Mutating a nanobody against ribonuclease VapC

The target is ribonuclease VapC from Actinomycetota: MIVIEASAMIGALVDEPANPELLALLADEELHAPALLDFEVASALRGHVRGGLLDRARLDEAVEDFAALHIGRHHMTEALGEILELRDNFTAYDAAYVVLARVLAVPLVTSDAKMREAERLGARVQLFRPGTD

The starting binder is a nanobody: QVQLVESGGGLVQPGGSLRLSCAASGFPFSSYLMTWVRQAPGKGPEWIAVIYASGAKQRTDSTKGRFTISRDNAKNTLYLQMTSLKPEDTALYYCAKARRLLRRYDYRGPGTQVTVSS

Predicted starting complex, target first:
């Protein structure tokens, strides 16, 4: 069981090449995220298309692949206090993932190196780098 | 109608080379991740290599750099260059349009047999 953070989710959907260890993890683990994840994915895919990095065929596949993942989505209303306790370290958006990983007592899976800061705040972090040729 | 048709298999001696081809039609080939898969009798499928739309490549450790995937988008054709062939490379080789997640593919060809015999 893991919490999947937006940067790792996007990398799995669009990176060329994708990190093969990350892809294996997403196939084998029970996935959890704040409900925020959906909008972060939509925003990133929008940016890739507008930037010319992703054509329509690949956009449609990325949306289908994301929708096919079984992700437990969490509403973070009851965690707002914990999220705001982290205000000096993280945005509220990033803190939502950190708090969920702590509450569930599971690794936070990310491709964003800034998220390693959460280790000092009681979260386990698994950092995945972009895949290589 | 989607078609993937492999060719270039056959009987070859150990240490030999083969170039497999996969002719694709009925879908926008240049937009998609493509892969080569092999299956020996009585064994599960083994993913050998993938090539992304961008031309970025990844391959399995089991071939130890002896196999190279490539594509020609103008010809809608996928290739596998095989060198230093060994008896354990004997299998049915097929190409596929794959998804990067959930270990699945949308289309596959019927395959071409490669037999490496001393």
């Amino acid at each position: 069981m893991i919490v999947i953070e937006a940067s790792a989710m996007i990398g799995a959907l669009v990176d060329e090449p994708a990190n093969p260890e990350l892809l294996a993890l997403l196939a084998d683990e029970e996935l959890h995220a704040p409900a925020l994840l959906d909008f972060e994915v939509a925003s990133a895919l929008r940016g890739h298309v507008r930037g010319g990095l992703l054509d329509r065929a690949r956009l449609d596949e990325a949306v289908e692949d994301f929708a096919a993942l079984h992700i437990g989505r969490h509403h973070m209303t009851e965690a707002l206090g914990e999220i705001l306790e982290l205000r000096d370290n993280f945005t509220a958006y990033d803190a939502a993932y950190v708090v969920l990983a702590r509450v569930l007592a599971v690794p936070l899976v990310t491709s964003d190196a800034k998220m390693r800061e959460a280790e000092r705040l009681g979260a386990r972090v698994q950092l995945f780098r972009p895949g290589t040729d | 109608q989607v078609q993937l048709v492999e060719s270039g298999g056959g009987l070859v001696q150990p240490g030999g080379s083969l170039r497999l081809s996969c002719a694709a039609s009925g879908f926008p080939f240049s937009s998609y991740l493509m892969t080569w898969v092999r299956q020996a009798p009585g064994k599960g499928p083994e993913w050998i290599a993938v090539i992304y739309a961008s031309g970025a490549k990844q391959r399995t450790d089991s071939t130890k750099g002896r196999f190279t995937i490539s594509r020609d988008n103008a010809k809608n054709t996928l290739y596998l260059q095989m060198t230093s062939l060994k008896p354990e490379d004997t299998a049915l080789y097929y190409c596929a349009k794959a998804r990067r997640l959930l270990r699945r593919y949308d289309y596959r060809g019927p395959g071409t047999q490669v037999t490496v015999s001393s």

The target site includes a loop carrying E16, P17 and A18, a nonpolar patch around A12, L13 and L23, and a helix bearing R58 and the acidic E61, E64 and D65. Numbering runs sequentially along each chain, without an antibody scheme. Every structure and outcome here is computed, and none has been tested in the laboratory. Each round mutates the reference, meaning the best design so far, and is judged against it.

Problem 1. Does L33F, in the binder's CDR1 loop, help predicted binding, hurt it, or do neither?

Solution. It hurts badly. L33 has no steady contact with the target, and the phenylalanine variant cannot be placed reliably, so no contacts explain the loss. We keep the starting design.

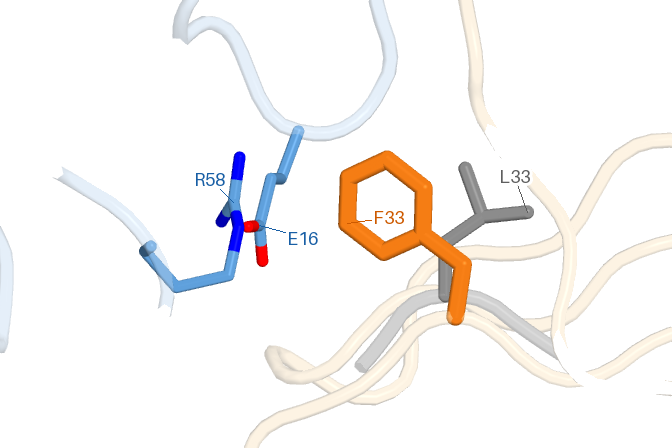
L33F beside target E16 and R58, with the old side chain gray, the new one orange and target residues blue. Each close-up shows one of several predicted models, with close polar atoms joined by dashes; the text goes by what most predictions agree on, which may be fewer bonds.

Problem 2. Is R99N, in CDR3, expected to retain less affinity than the reference?

Solution. Yes, far less. R99 lies against target E61 and forms salt bridges with E61, E64 and D65. The shorter, neutral asparagine reaches only D65, with a hydrogen bond. Binder R100 gains a hydrogen bond to the backbone of target V14, but this apparently cannot replace a positive charge amid the acids. R99 stays.

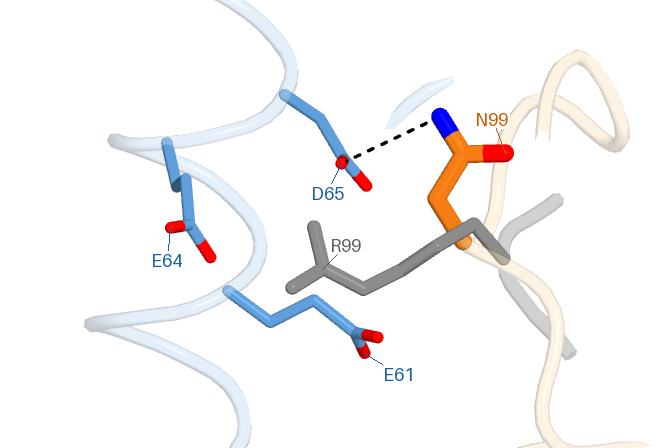
R99N with target E61, E64 and D65.

Problem 3. Does R100M, in CDR3, outperform the reference in modelled binding?

Solution. Yes, it does. R100 touches target L13 and V14, hydrogen-bonds to the D15 backbone and pairs with E16, but sits close to the positive R58. Methionine only grazes target L23, while binder L101 leaves target D65 for A12, L13 and L23. Relief of repulsion and a nonpolar seat for the leucine probably outweigh the lost bonds. R100M enters the reference.

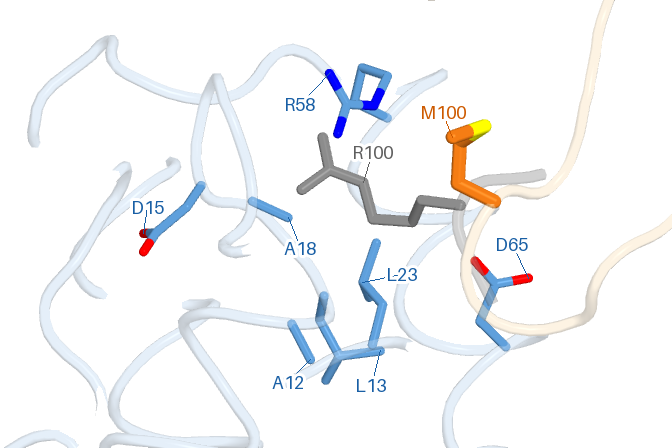
R100M with target A12, L13, D15, L23 and R58.

Problem 4. With M100 in place, in which direction does L33F push predicted binding?

Solution. Steeply downward. Where L33 has no lasting partner, F33 rests against target R58. That contact does not explain the decline, though the ring may be hard to accommodate among its neighbours. The reference stands.

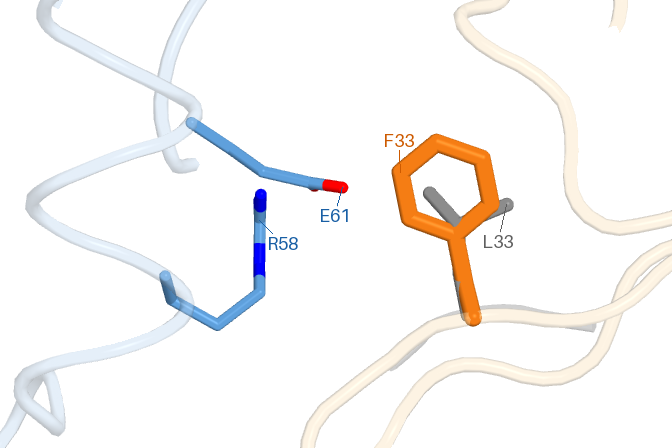
L33F with target R58 and E61.

Problem 5. How would you rate Y32A+L33F for predicted binding: helpful, harmful or neutral?

Solution. Helpful. Alanine gives up Y32's contacts with target A57 and E61, and F33 now lies against both E16 and R58. Binder P28 meets target A57, the backbone of binder A53 hydrogen-bonds to E16, and binder R99 bonds to the E61 backbone. Since L33F alone fails on this same reference, removing the bulky tyrosine plausibly lets the new ring settle. Both mutations are carried forward.

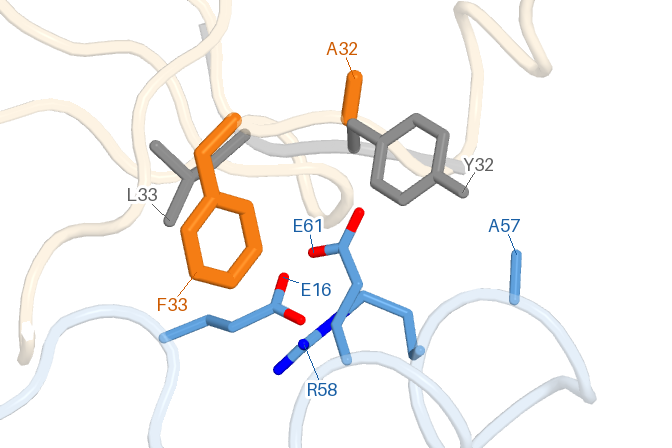
Y32A+L33F with target E16, A57, R58 and E61.

Problem 6. Does Y105F, in CDR3, leave the binder with less predicted affinity?

Solution. No, it retains about the same. Neither ring engages the target steadily, so the lost hydroxyl probably has little to do at the interface. We keep Y105.

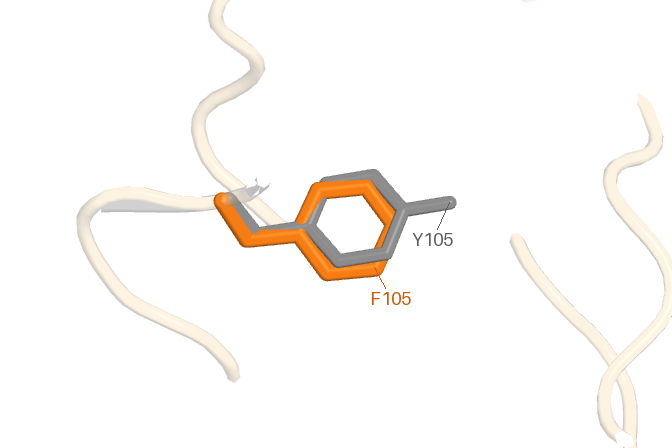
Y105F, with no target residue near enough to draw.

Problem 7. Is P28S+M100I predicted to bind better than the reference?

Solution. Yes. In CDR1, serine drops P28's contact with target A57, while I100, like methionine, only brushes L23. Elsewhere, binder Y52 hydrogen-bonds to the target's A18 backbone, binder A56 meets P17, and binder L102 meets L69. Binder A53 loses its bond to E16, and L101 its contact with target L26. The gain may come from the loops resettling, but we cannot credit either mutation separately. Both join the reference.

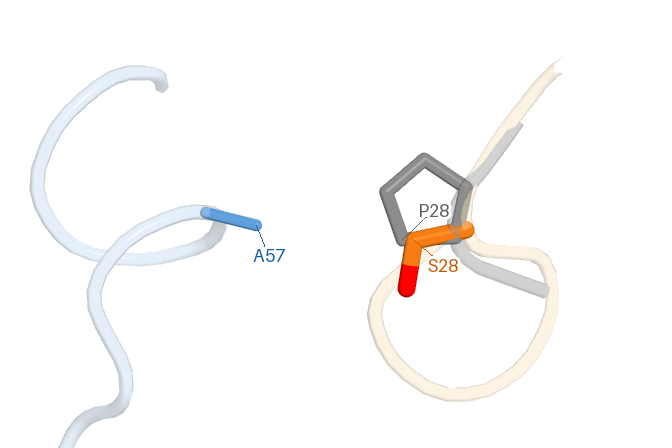
P28S with target A57.

Problem 8. Which way does Y52T, in CDR2, move computed binding?

Solution. Far downward. Y52 lies against target E16 and P17 and hydrogen-bonds to the A18 backbone. With threonine, no dependable binding arrangement emerges. It also has a hydroxyl, but presumably lacks the reach and broad face to cover this loop. Y52 stays.

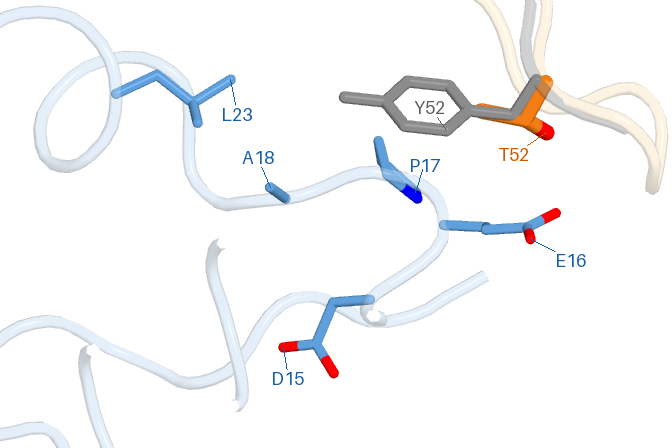
Y52T laid onto the earlier design's pose, with target E16, P17 and A18.

Problem 9. Is Y52W+K97N a help, a hindrance or neutral for predicted binding?

Solution. A severe hindrance, and the variant's placement is uncertain. Tryptophan replaces Y52 with a larger ring lacking the hydroxyl, while asparagine removes the charge with which K97, in CDR3, pairs with target E61. Either could be responsible, and neither is kept.

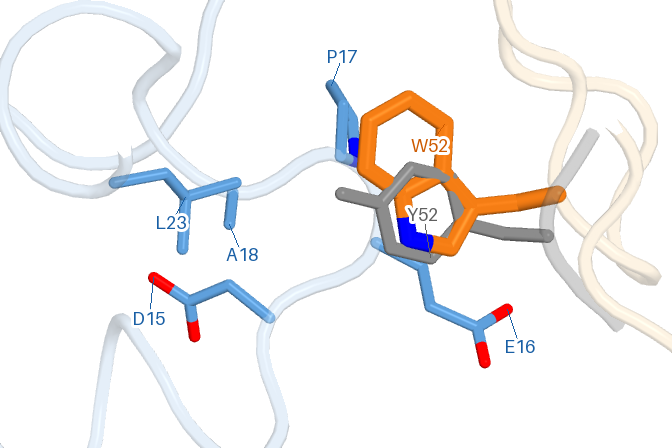
Y52W with target D15, E16, P17, A18 and L23.

Problem 10. Does A56V+L101F hold less modelled affinity than the reference?

Solution. Yes, much less. In CDR2, valine keeps A56's contact with target P17 and adds E16. F101 keeps the leucine's partners, A12, L13 and L23, and extends to target M9, D65 and L69. However, binder Y52 and Q58 lose their hydrogen bonds to the A18 backbone, and binder S54 no longer presses against E16. The extra bulk may lever CDR2 out of position. Both mutations are discarded.

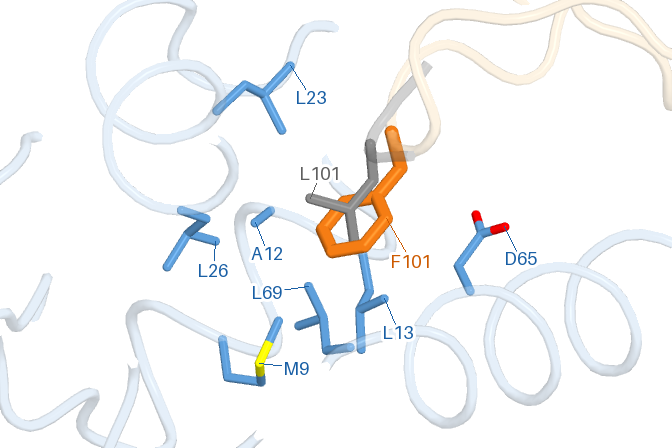
L101F with target M9, A12, L13, L23, D65 and L69.

Problem 11. Should we expect S31N+F33W to outperform the reference at binding?

Solution. No, it is predicted to underperform. N31 trades the serine's hydrogen bond to target D55 for contact with A57. W33 keeps the ring against E16 and R58 and adds a hydrogen bond to E16, and binder R103 gains a salt bridge to target D28. Yet binder Y52 and Q58 again lose the A18 backbone, and A56 leaves P17. The new contacts seem not to repay these losses, so the reference holds.

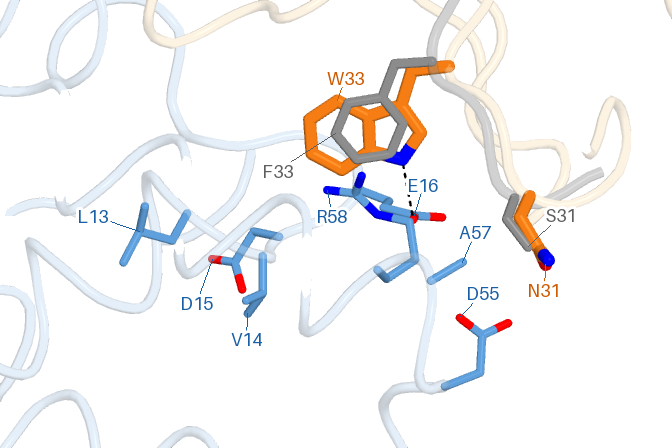
S31N+F33W with target E16, D55, A57 and R58.

Problem 12. In which direction does Y52R+R99K shift predicted binding?

Solution. Sharply downward, with no trustworthy complex to inspect. Arginine removes the aromatic ring that covers target E16 and P17. Lysine preserves R99's charge but lacks its broad, branched tip, which may be needed to span E61, E64 and D65. We cannot separate these effects, and we keep neither mutation.

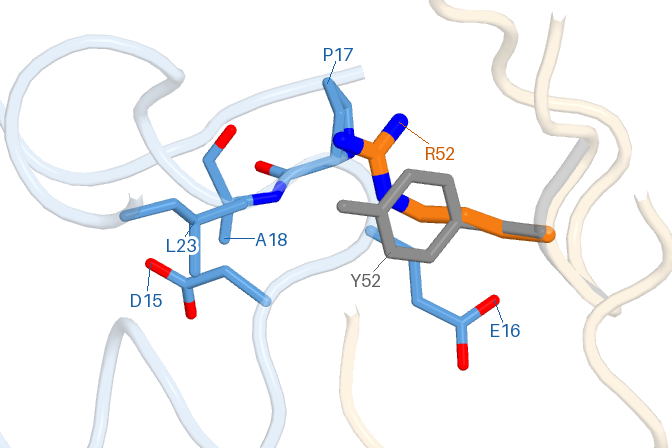
Y52R laid onto the earlier design's pose, with target E16, P17 and A18.

Problem 13. Does F33V help, hurt or make no difference to modelled binding?

Solution. It hurts. F33 rests against target E16 and R58, whereas valine scarcely reaches R58. Binder A56 shifts from P17 to E16, R99 loses its salt bridge to E61, and L102 leaves target L69. With alanine at binder position 32, the ring appears to fill space that valine cannot. F33 stays.

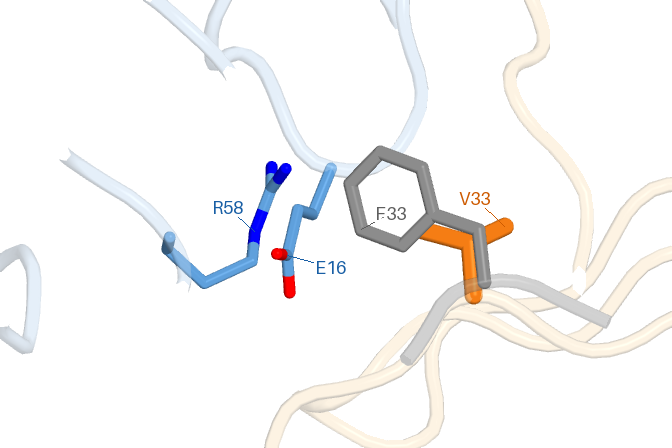
F33V with target E16 and R58.

Problem 14. Is Y52R+L101Y predicted to retain less affinity than the reference?

Solution. Yes, far less, and no reliable fit is found. The variant removes Y52's ring from the target loop and puts a larger, more polar side chain where L101 meets A12, L13 and L23. Every variant lacking Y52 has fared similarly, so L101Y cannot be judged alone. The reference is unchanged.

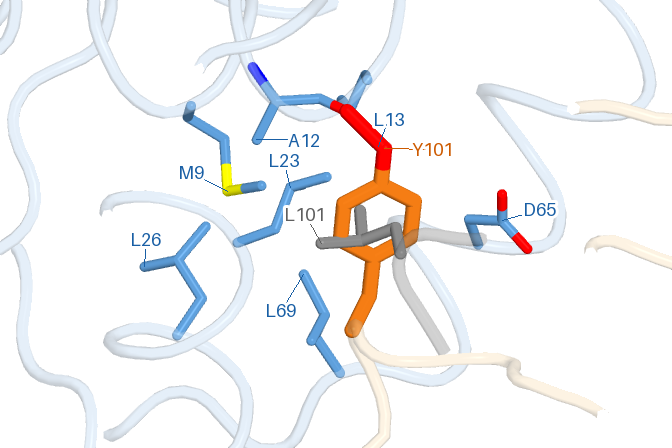
L101Y with target M9, A12, L13, L23 and L26.

Problem 15. Does F33Y+A56G beat the reference in computed binding?

Solution. No, they perform about alike. Y33 keeps the ring against target E16 and R58 and hydrogen-bonds to both. The binder backbone also gains bonds, from S31 to R58 and from A53 to E16. Glycine, however, only skims E16 and P17, where alanine sits against P17. Gains and losses may cancel, or the new bonds may merely replace bonds to water. We keep the reference.

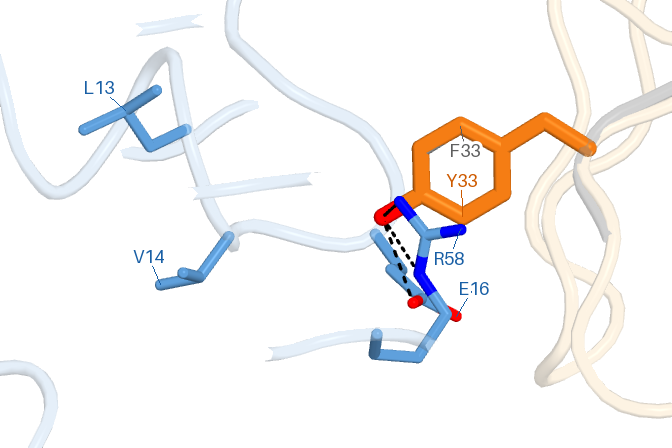
F33Y with target L13, V14, E16 and R58.

The best design comes from round 7. It carries P28S+Y32A+L33F+R100I and is predicted to bind far better than the start, with a confidently modelled interface.

Its sequence is: QVQLVESGGGLVQPGGSLRLSCAASGFSFSSAFMTWVRQAPGKGPEWIAVIYASGAKQRTDSTKGRFTISRDNAKNTLYLQMTSLKPEDTALYYCAKARILLRRYDYRGPGTQVTVSS

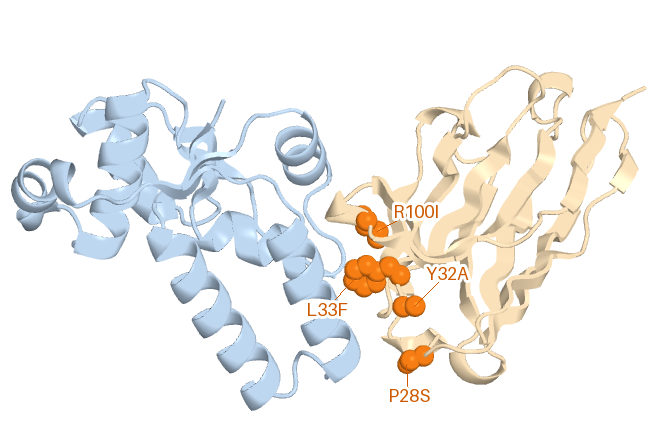
The final complex, with the target pale blue, the binder pale orange and side chains that differ from the start as orange spheres.

What, then, does this target want from a binder? At the target loop from E16 to A18, the predictions favor tyrosine at binder position 52, supported by hydrogen bonds from S54 and Q58 and a small residue at 56. Along the acidic helix they favor positive charge, especially binder R99, with K97 also pairing with E61. On the nonpolar patch they favor leucine at 101, beside an uncharged, nonpolar residue at 100, while L102 reaches target A68 and L69. Against target E16 and R58 they favor phenylalanine, or perhaps tyrosine, at 33, provided that position 32 is small.

The predictions argue against replacing Y52 or R99, placing arginine at 100 near target R58, or putting F33 beside Y32. They also discourage added bulk that wins contacts while costing the hydrogen bonds to the target's A18 backbone.